The binder, a nanobody, covered a mixed surface on an SRPBCC domain-containing protein from Mycolicibacterium: hydrophobic side chains from strands and helices, beside a short helical turn and an aspartate-rich loop. All structures here were modeled, so every effect on binding is a prediction and none was measured.

Target sequence: MYGLSPGQSTESQSIQIDSSAEVVWDLLTTIADIGGWYDDWDNVEHDESDQRCLGPGVGFRLVRDRRGRIETARCVVAVFDPPHRLGWIEDGPHGRTVSVDFHLEANPAGGTVLTLGKSF

Starting nanobody: EVQLQASGGGFVQPGGSLRLSCAASGYTFSLYTMGWFRQAPGKEREFVSAIRALFGGTTYYADSVKGRFTISRDNSKNTVYLQMNSLRAEDTATYYCAPQRNLSTARNPDAVEYWGQGTQVTVSS

In silico complex, binder last:
């Protein structure tokens, strides 16, 4: 992950998707769909707003069941550059904060390379 | 529109194996969790297995099939598979595949928006 702060831990992975960056962006930013594709979490909850899509400063919550224990993370969008870059901050259980970053790059053969980065 | 076609069913003796396939079209397959469900005659549909898209490809199984069934996916073919080994009479059912929007409801058949025709698996001596 380029642009790292000293002492930060990161994880990164990429996937190729047979859809345009605009289509991928629409899926990534539709709040109700996040729980279906975002690993480590089971569901997403809205803040009772009419907000259907992510945007700058939009908040949402991630929810998971860990052997009967419900854990949540409060998330706020911090980077919003359609259709190229999306990022949010997760304030999770036990005070753990994770920076999550998505990059979308057009594939010359068509489609999109989606890169997910996490910084702890 | 979304099209989901399950195939690969058939007749097999107890202890045998089958591999089911589910091909998707009109759908951004690589972005969605895919699930397998089954329905035996006179019974409600039940969750069998699921596999996450994108990152990690985490798999989930109903307790009744864990250790015997293996779910996998091939994003280049928009296809999810269910390898069924050590089949039992109780596995006889029509098997269905479906995309999932979130995992907290993915195991509940009532949350599925639409069903295809499925594929019949019959395990009998």
């Amino acid at each position: 992950m380029y642009g790292l702060s000293p002492g930060q831990s990161t994880e990164s992975q990429s996937i190729q998707i047979d859809s345009s960056a605009e289509v991928v962006w629409d899926l990534l930013t539709t709040i109700a769909d996040i729980g279906g594709w975002y690993d480590d979490w089971d569901n997403v909850e809205h803040d009772e707003s009419d907000q259907r899509c992510l945007g700058p400063g939009v908040g949402f919550r991630l929810v998971r069941d860990r052997r009967g224990r419900i854990e949540t993370a409060r998330c706020v969008v911090a980077v919003f550059d359609p259709p190229h870059r999306l990022g949010w901050i997760e304030d999770g259980p036990h005070g753990r904060t994770v920076s999550v970053d998505f990059h979308l790059e057009a594939n010359p053969a068509g489609g999109t390379v989606l890169t997910l980065g996490k910084s702890f | 529109e979304v099209q989901l076609q399950a195939s690969g069913g058939g007749f097999v003796q107890p202890g045998g194996s089958l591999r089911l396939s589910c091909a998707a079209s009109g759908y951004t397959f690589s972005l969605y969790t895919m699930g397998w469900f089954r329905q035996a005659p006179g019974k409600e549909r039940e969750f069998v297995s699921a596999i996450r898209a994108l990152f990690g490809g985490t798999t989930y199984y109903a307790d009744s099939v864990k250790g015997r069934f293996t779910i996998s996916r091939d994003n280049s073919k928009n296809t999810v598979y269910l390898q069924m080994n050590s089949l039992r009479a109780e596995d006889t059912a029509t098997y269905y595949c479906a995309p999932q929007r979130n995992l907290s409801t993915a195991r509940n058949p009532d949350a599925v928006e639409y069903w295809g025709q499925g594929t019949q698996v019959t395990v009998s001596s």

Numbering runs sequentially along each chain, with no antibody scheme. Every replacement was made in the binder, and each design was compared with the baseline, the best design up to that point.

## Design 1: R52G and N102R

Checked in silico, R52G with N102R looked like a major downgrade. In CDR2, R52 had formed a salt bridge with target D39 and hydrogen bonds to the backbone of target Y38 and W41. In CDR3, N102 had rested against target G35 and N43. The variant had no reliable pose, but glycine cannot supply R52's side-chain bonds, a plausible cause of the decline.

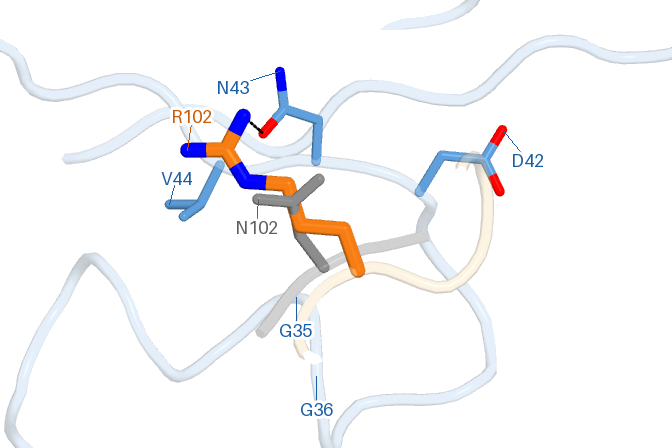
N102R near target G35, D42 and N43, with the old side chain gray, the new one orange and target residues blue. In every panel, a dashed line is a polar contact in that particular model; a bond that most other predictions lack is treated as absent in the text.

## Design 2: T33N

When T33N was introduced, predicted binding declined. T33, in CDR1, had hydrogen-bonded to the backbone of target G36 through both its own backbone and its hydroxyl. Asparagine can also donate hydrogen bonds, though with a different reach. The model could not place this variant confidently, leaving the cause uncertain.

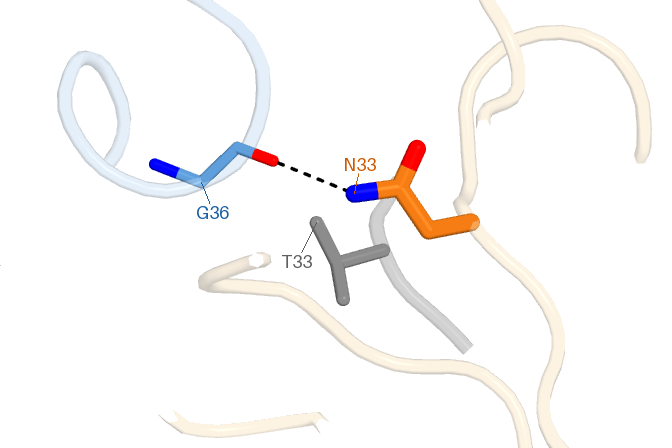
T33N beside target G36.

## Design 3: S30F, Y32F and R101L

The computed verdict on S30F, Y32F and R101L was sharply reduced binding. In CDR1, S30 had grazed target I15 and I17, and Y32 had leaned on target L27. In CDR3, R101 had paired with target D33 and made a backbone hydrogen bond to target G36. All three replacements removed polar groups, but without a trustworthy pose none could be singled out.

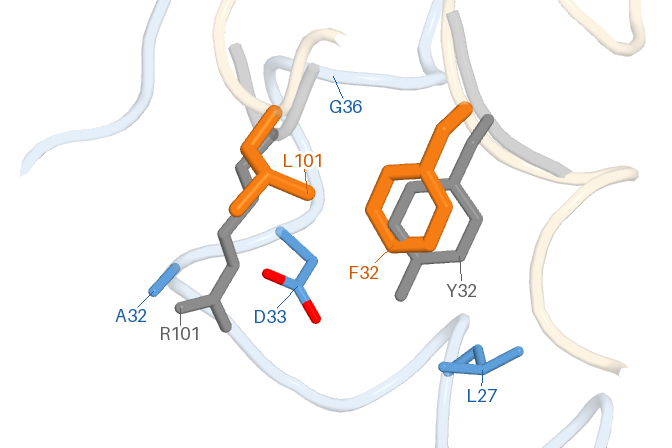
R101L and Y32F with target L27, A32, D33 and G36.

## Design 4: R52I and R101L

The variant with R52I and R101L was predicted to bind far less strongly than the baseline, and no dependable pose emerged. Hydrocarbon side chains could not make the arginines' salt bridges to target D39 and D33. Isoleucine also offered nothing to the target backbone that R52 had bonded, which may have mattered more.

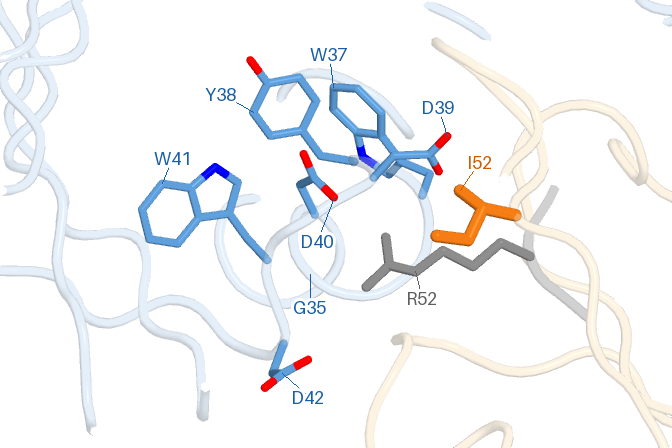
R52I beside the target stretch from W37 to D42.

## Design 5: L54F, F55K and G56D

In silico, L54F, F55K and G56D together looked like a downgrade. In CDR2, L54 had nestled against target I15 and W37, F55 had covered target Q13 and L116, and G56 had lain near target D39. The new pose was uncertain. Putting a charge on a hydrophobic patch, or one acid beside another, could each have been costly.

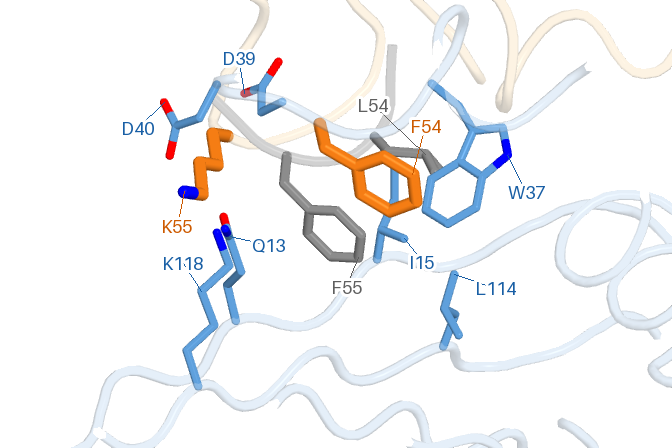
F55K and L54F, laid onto the earlier design's pose, near target Q13, I15, W37 and L114.

## Design 6: S30A, G57L and N102R

With S30A, G57L and N102R introduced, predicted binding improved. R102 lay against target A32 and D33, whereas N102 had met target G35 and N43, so a positive side chain now neighbored an acid. A30 made no lasting contact, and L57, like the glycine before it, only brushed target D39.

Elsewhere, R52 gained a salt bridge to target D42, while binder R101 and L103 lost backbone hydrogen bonds. No one replacement could be credited, but N102R was evidently tolerable, casting suspicion on R52G in design 1. All three were carried forward.

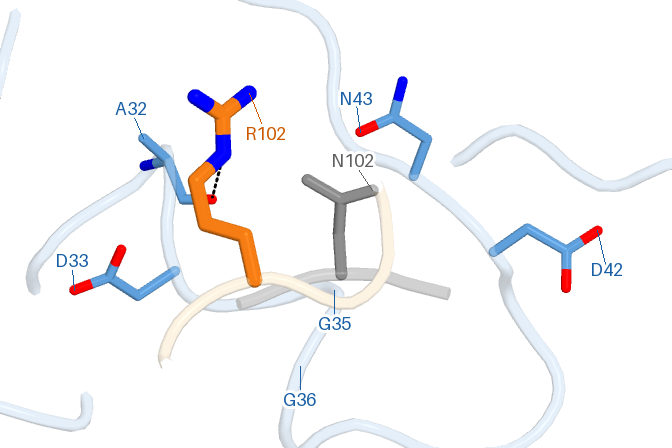
N102R with target A32, D33, G35 and N43.

## Design 7: A53P

The verdict on A53P was essentially unchanged predicted binding. Proline sat against target W37 as alanine had. Binder A30 and L31 picked up contacts with target I17 and L28, and R52 traded its salt bridge to target D42 for a bond to the target's G35 backbone. These shifts may have canceled out, and the baseline kept alanine.

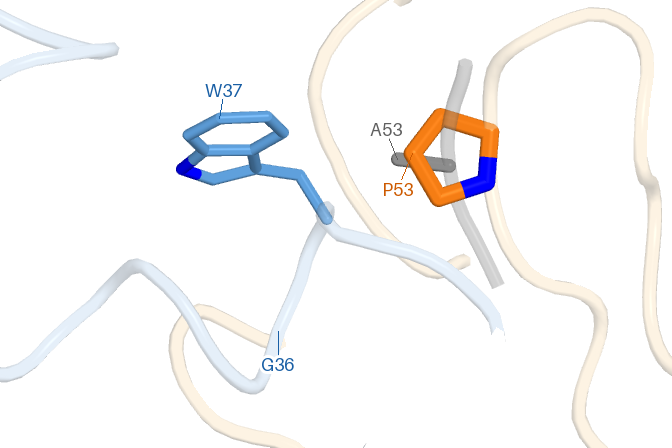
A53P next to target G36 and W37.

## Design 8: A53T and L103M

The variant carrying A53T and L103M was expected to bind less strongly than the baseline. T53 still touched target W37, and M103 in CDR3 touched target D42 just as leucine had. The contacts did not explain the loss.

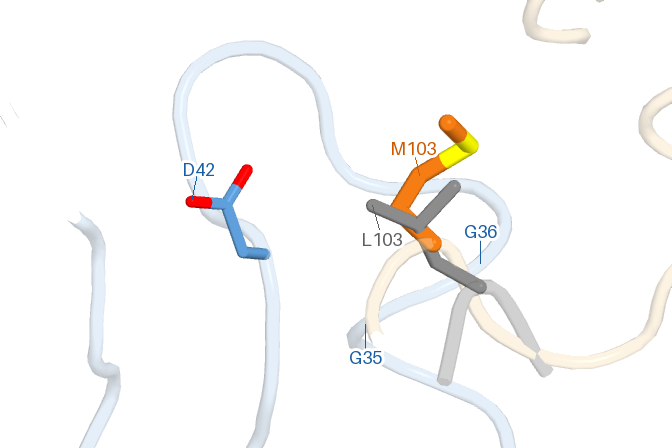
L103M near target G35, G36 and D42.

## Design 9: L54I and G56E

Checked in silico, L54I with G56E looked like a steep downgrade. L54 had reached target I15, I17 and W37, but isoleucine, which branches closer to the backbone, reached only I15. E56 pressed its negative charge against target D39, which glycine had merely skimmed. Poorer packing and repulsion probably outweighed a new bond from R52 to that aspartate's backbone.

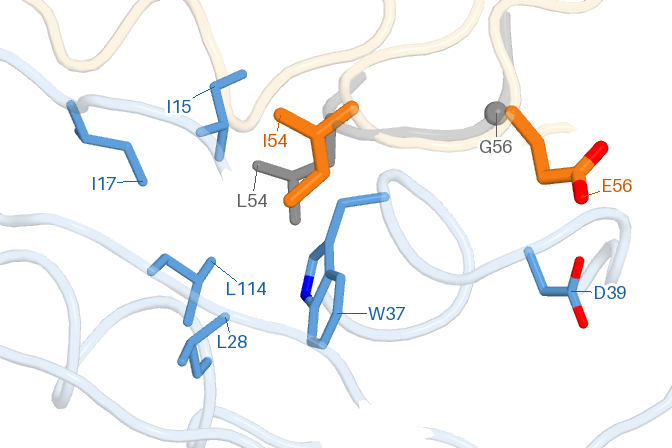
L54I and G56E with target I15, I17, W37 and D39.

## Design 10: A53K and L54T

When A53K and L54T entered the baseline, predicted binding fell sharply, with no credible pose. A53 had fitted against target W37, and L54 against target I15, I17 and W37. A long, charged lysine and a short, polar threonine both seemed poor matches for this hydrophobic surface.

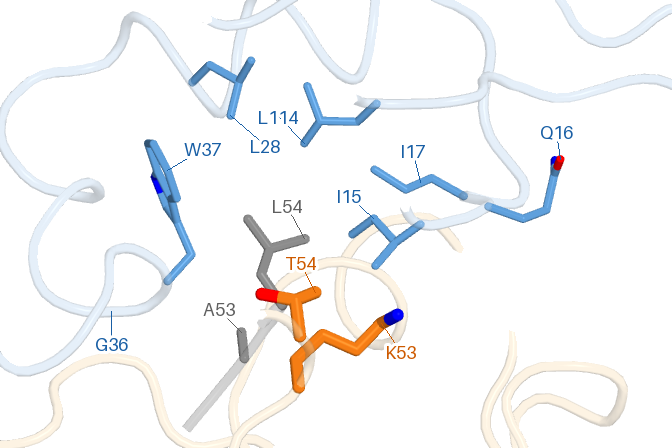
L54T and A53K near target I15, I17 and W37.

## Design 11: T33N and R101N

The computed verdict on T33N with R101N was improved binding, and both were kept. Locally, contacts were lost: N33 scarcely touched target G36, to which threonine had bonded, and N101 gave up the salt bridge to target D33 without finding a steady partner. However, R52 now bonded to the backbone of target G35 and lay against W37, while losing its bridge to D42, and binder A30 met target I17.

The gain may have come from this resettling, though the contacts left that open. T33N alone had hurt in design 2, so its effect seemed to depend on the surrounding sequence.

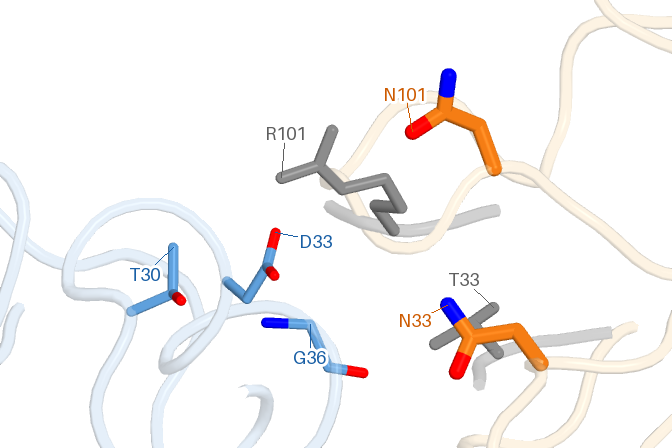
R101N and T33N with target T30, D33 and G36.

## Design 12: R52G, L54F and L57G

The variant with R52G, L54F and L57G was predicted to bind much less strongly than the baseline and could not be placed reliably. R52 had bonded to the backbone of target G35, Y38 and W41, L54 had contacted target I15, L27 and W37, and L57 had come to rest on target D39. Two glycines stripped away side-chain contacts and may have loosened CDR2, while phenylalanine may have crowded the leucine's niche.

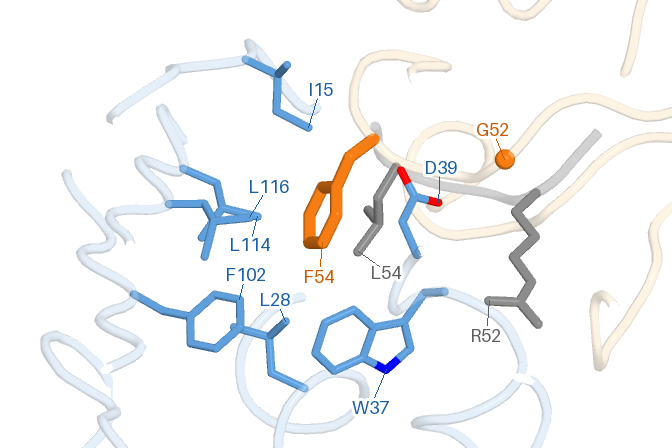
L54F and R52G near target I15, L28, W37 and D39.

## Design 13: G56D and T58V

In silico, G56D with T58V looked like a downgrade. In CDR2, T58 had bonded to target D39 through both backbone and hydroxyl. Valine, similar in shape but lacking the hydroxyl, only leaned on target D40, and L57 lost its backbone bond to D39 as well. D56 bonded to that residue's backbone but brought like charges together. Repulsion and the disrupted bonds were both plausible causes.

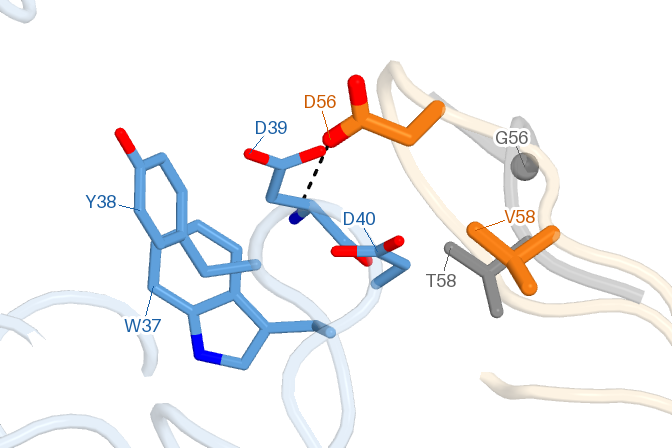
T58V and G56D beside target Y38, D39 and D40.

## Design 14: A30V and R52I

Introducing A30V and R52I made predicted binding drop steeply and left the pose unresolved. A30 had touched target I17, where valine would add a little bulk. R52I removed the donor that bonded to the backbone of target G35, Y38 and W41. That was the likelier cause, since every design with glycine or isoleucine here had fared very poorly, although always alongside other replacements.

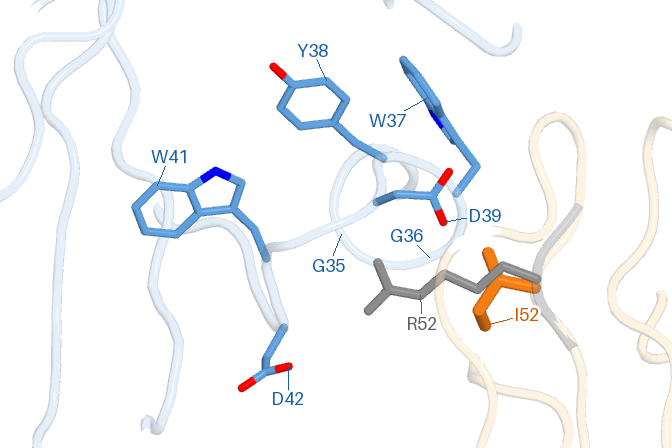
R52I, laid onto the earlier design's pose, with target G35, Y38 and W41.

## Design 15: R52K and R102M

The verdict on R52K with R102M was improved predicted binding, and both joined the baseline. K52 preserved the bonds to the backbone of target G35, Y38 and W41 and added packing on Y38. Lysine's ammonium group is well suited to donating to several carbonyl oxygens at once.

M102 surrendered arginine's salt bridge to target D33 but spread across target L27, D33, G36 and W37, suggesting that flexible, nonpolar packing could stand in for a charge pair. Binder N33 also bonded to target G36, and framework Y60 to target D42. The two replacements' shares could not be separated.

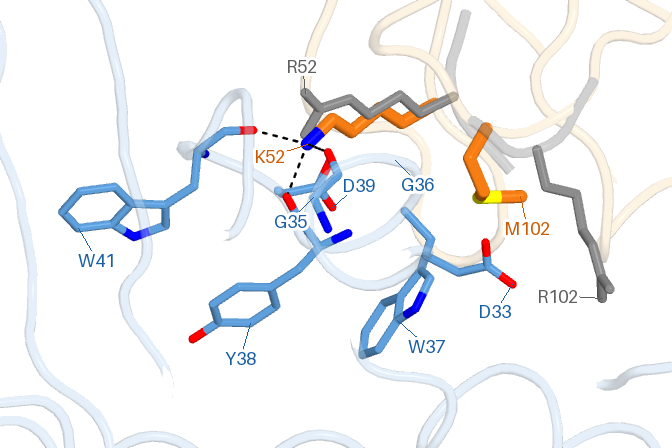
R52K and R102M with target D33, G35, W37, Y38 and W41.

## Design 16: F55S, L57H and T58K

The variant bearing F55S, L57H and T58K was expected to bind far less strongly than the baseline, and its pose was unreliable. F55 had spanned target Q13, S14, I15, L114 and L116, far more than serine could cover. L57 and T58 had held target D39, with T58 also bonding to the backbone of target D40. Adding a positive charge near these acids did not rescue the combination.

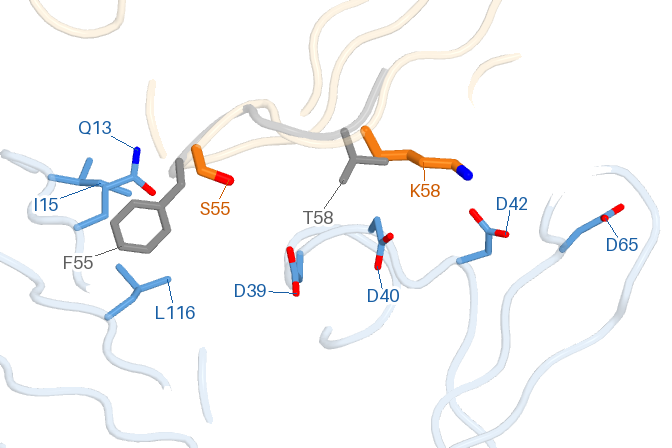
F55S and T58K near target Q13, I15, D39, D40 and L116.

## Design 17: F55L and L57W

Checked in silico, F55L with L57W looked like a downgrade. L55 retained only target Q13 from phenylalanine's broad footprint, and binder L54 lost target I15. W57 kept leucine's contacts with target D39 and also reached Q13. The loss therefore probably arose at position 55, where hydrophobicity without the broad ring seemed insufficient.

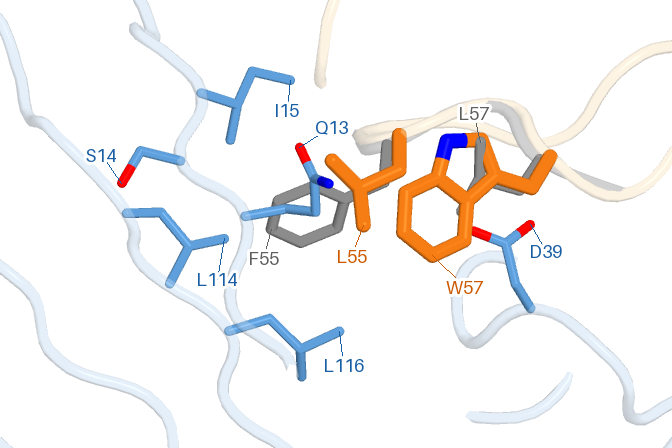
F55L and L57W with target Q13, I15, D39, L114 and L116.

## Design 18: N33Q

When N33Q was introduced, predicted binding improved, and the replacement was kept. Glutamine, longer by one methylene, lay against target G36 instead of hydrogen-bonding to it. Binder A53 gained a backbone-to-backbone bond with G36 and contact with target W37. The benefit belonged to this lone replacement and may have worked by letting CDR2 seat more closely.

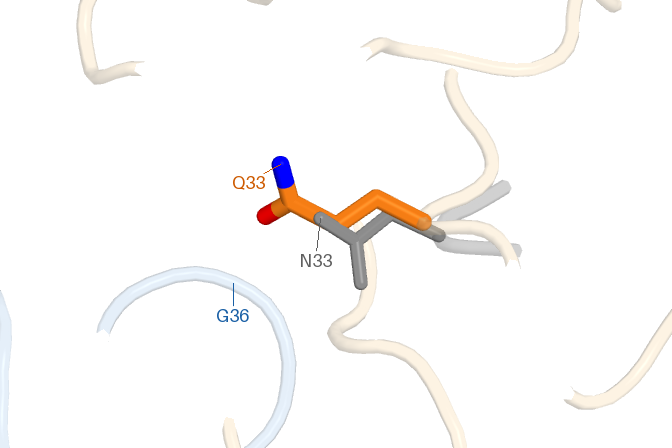
N33Q beside target G36.

## What this target wants from a binder

Design 18 was the best overall, with a confidently modeled interface and far better predicted binding than the start. It carried S30A, T33Q, R52K, G57L, R101N and N102M.

Final nanobody: EVQLQASGGGFVQPGGSLRLSCAASGYTFALYQMGWFRQAPGKEREFVSAIKALFGLTTYYADSVKGRFTISRDNSKNTVYLQMNSLRAEDTATYYCAPQNMLSTARNPDAVEYWGQGTQVTVSS

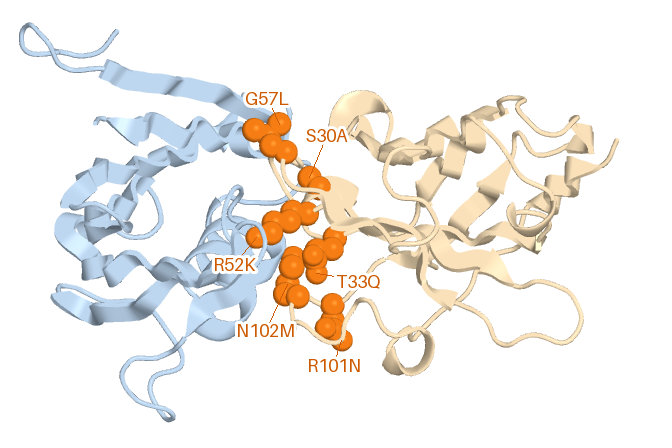
The final complex, with the target pale blue, the binder pale orange and side chains that differ from the start as orange spheres.

The predictions favored an interface centered on CDR2. Binder position 52 suited a long, positive donor, lysine or arginine, directed at the backbone of target G35, Y38 and W41. Beside it, they favored a compact nonpolar residue at 53 against target W37, leucine at 54 against target I15, L27 and W37, and phenylalanine at 55 across the target's strands. The backbone of L57 and the hydroxyl of T58 held target D39, with Y60 reaching target D42.

Around that core, binder T28 bonded to target D18 and S19, and A30 and L31 covered target I17. The models favored glutamine over asparagine at 33, against target G36, and accommodated methionine at 102 over target L27 and D33. Salt bridges to D33 proved dispensable.

The predictions argued against glycine or isoleucine at binder position 52, acids at 56 beside target D39, reshaping L54, losing the ring at 55 and removing the hydroxyl at 58, though each warning came from combined replacements. Despite this surface's many acids, the models favored backbone hydrogen bonds and well-fitted hydrophobic side chains over accumulating salt bridges.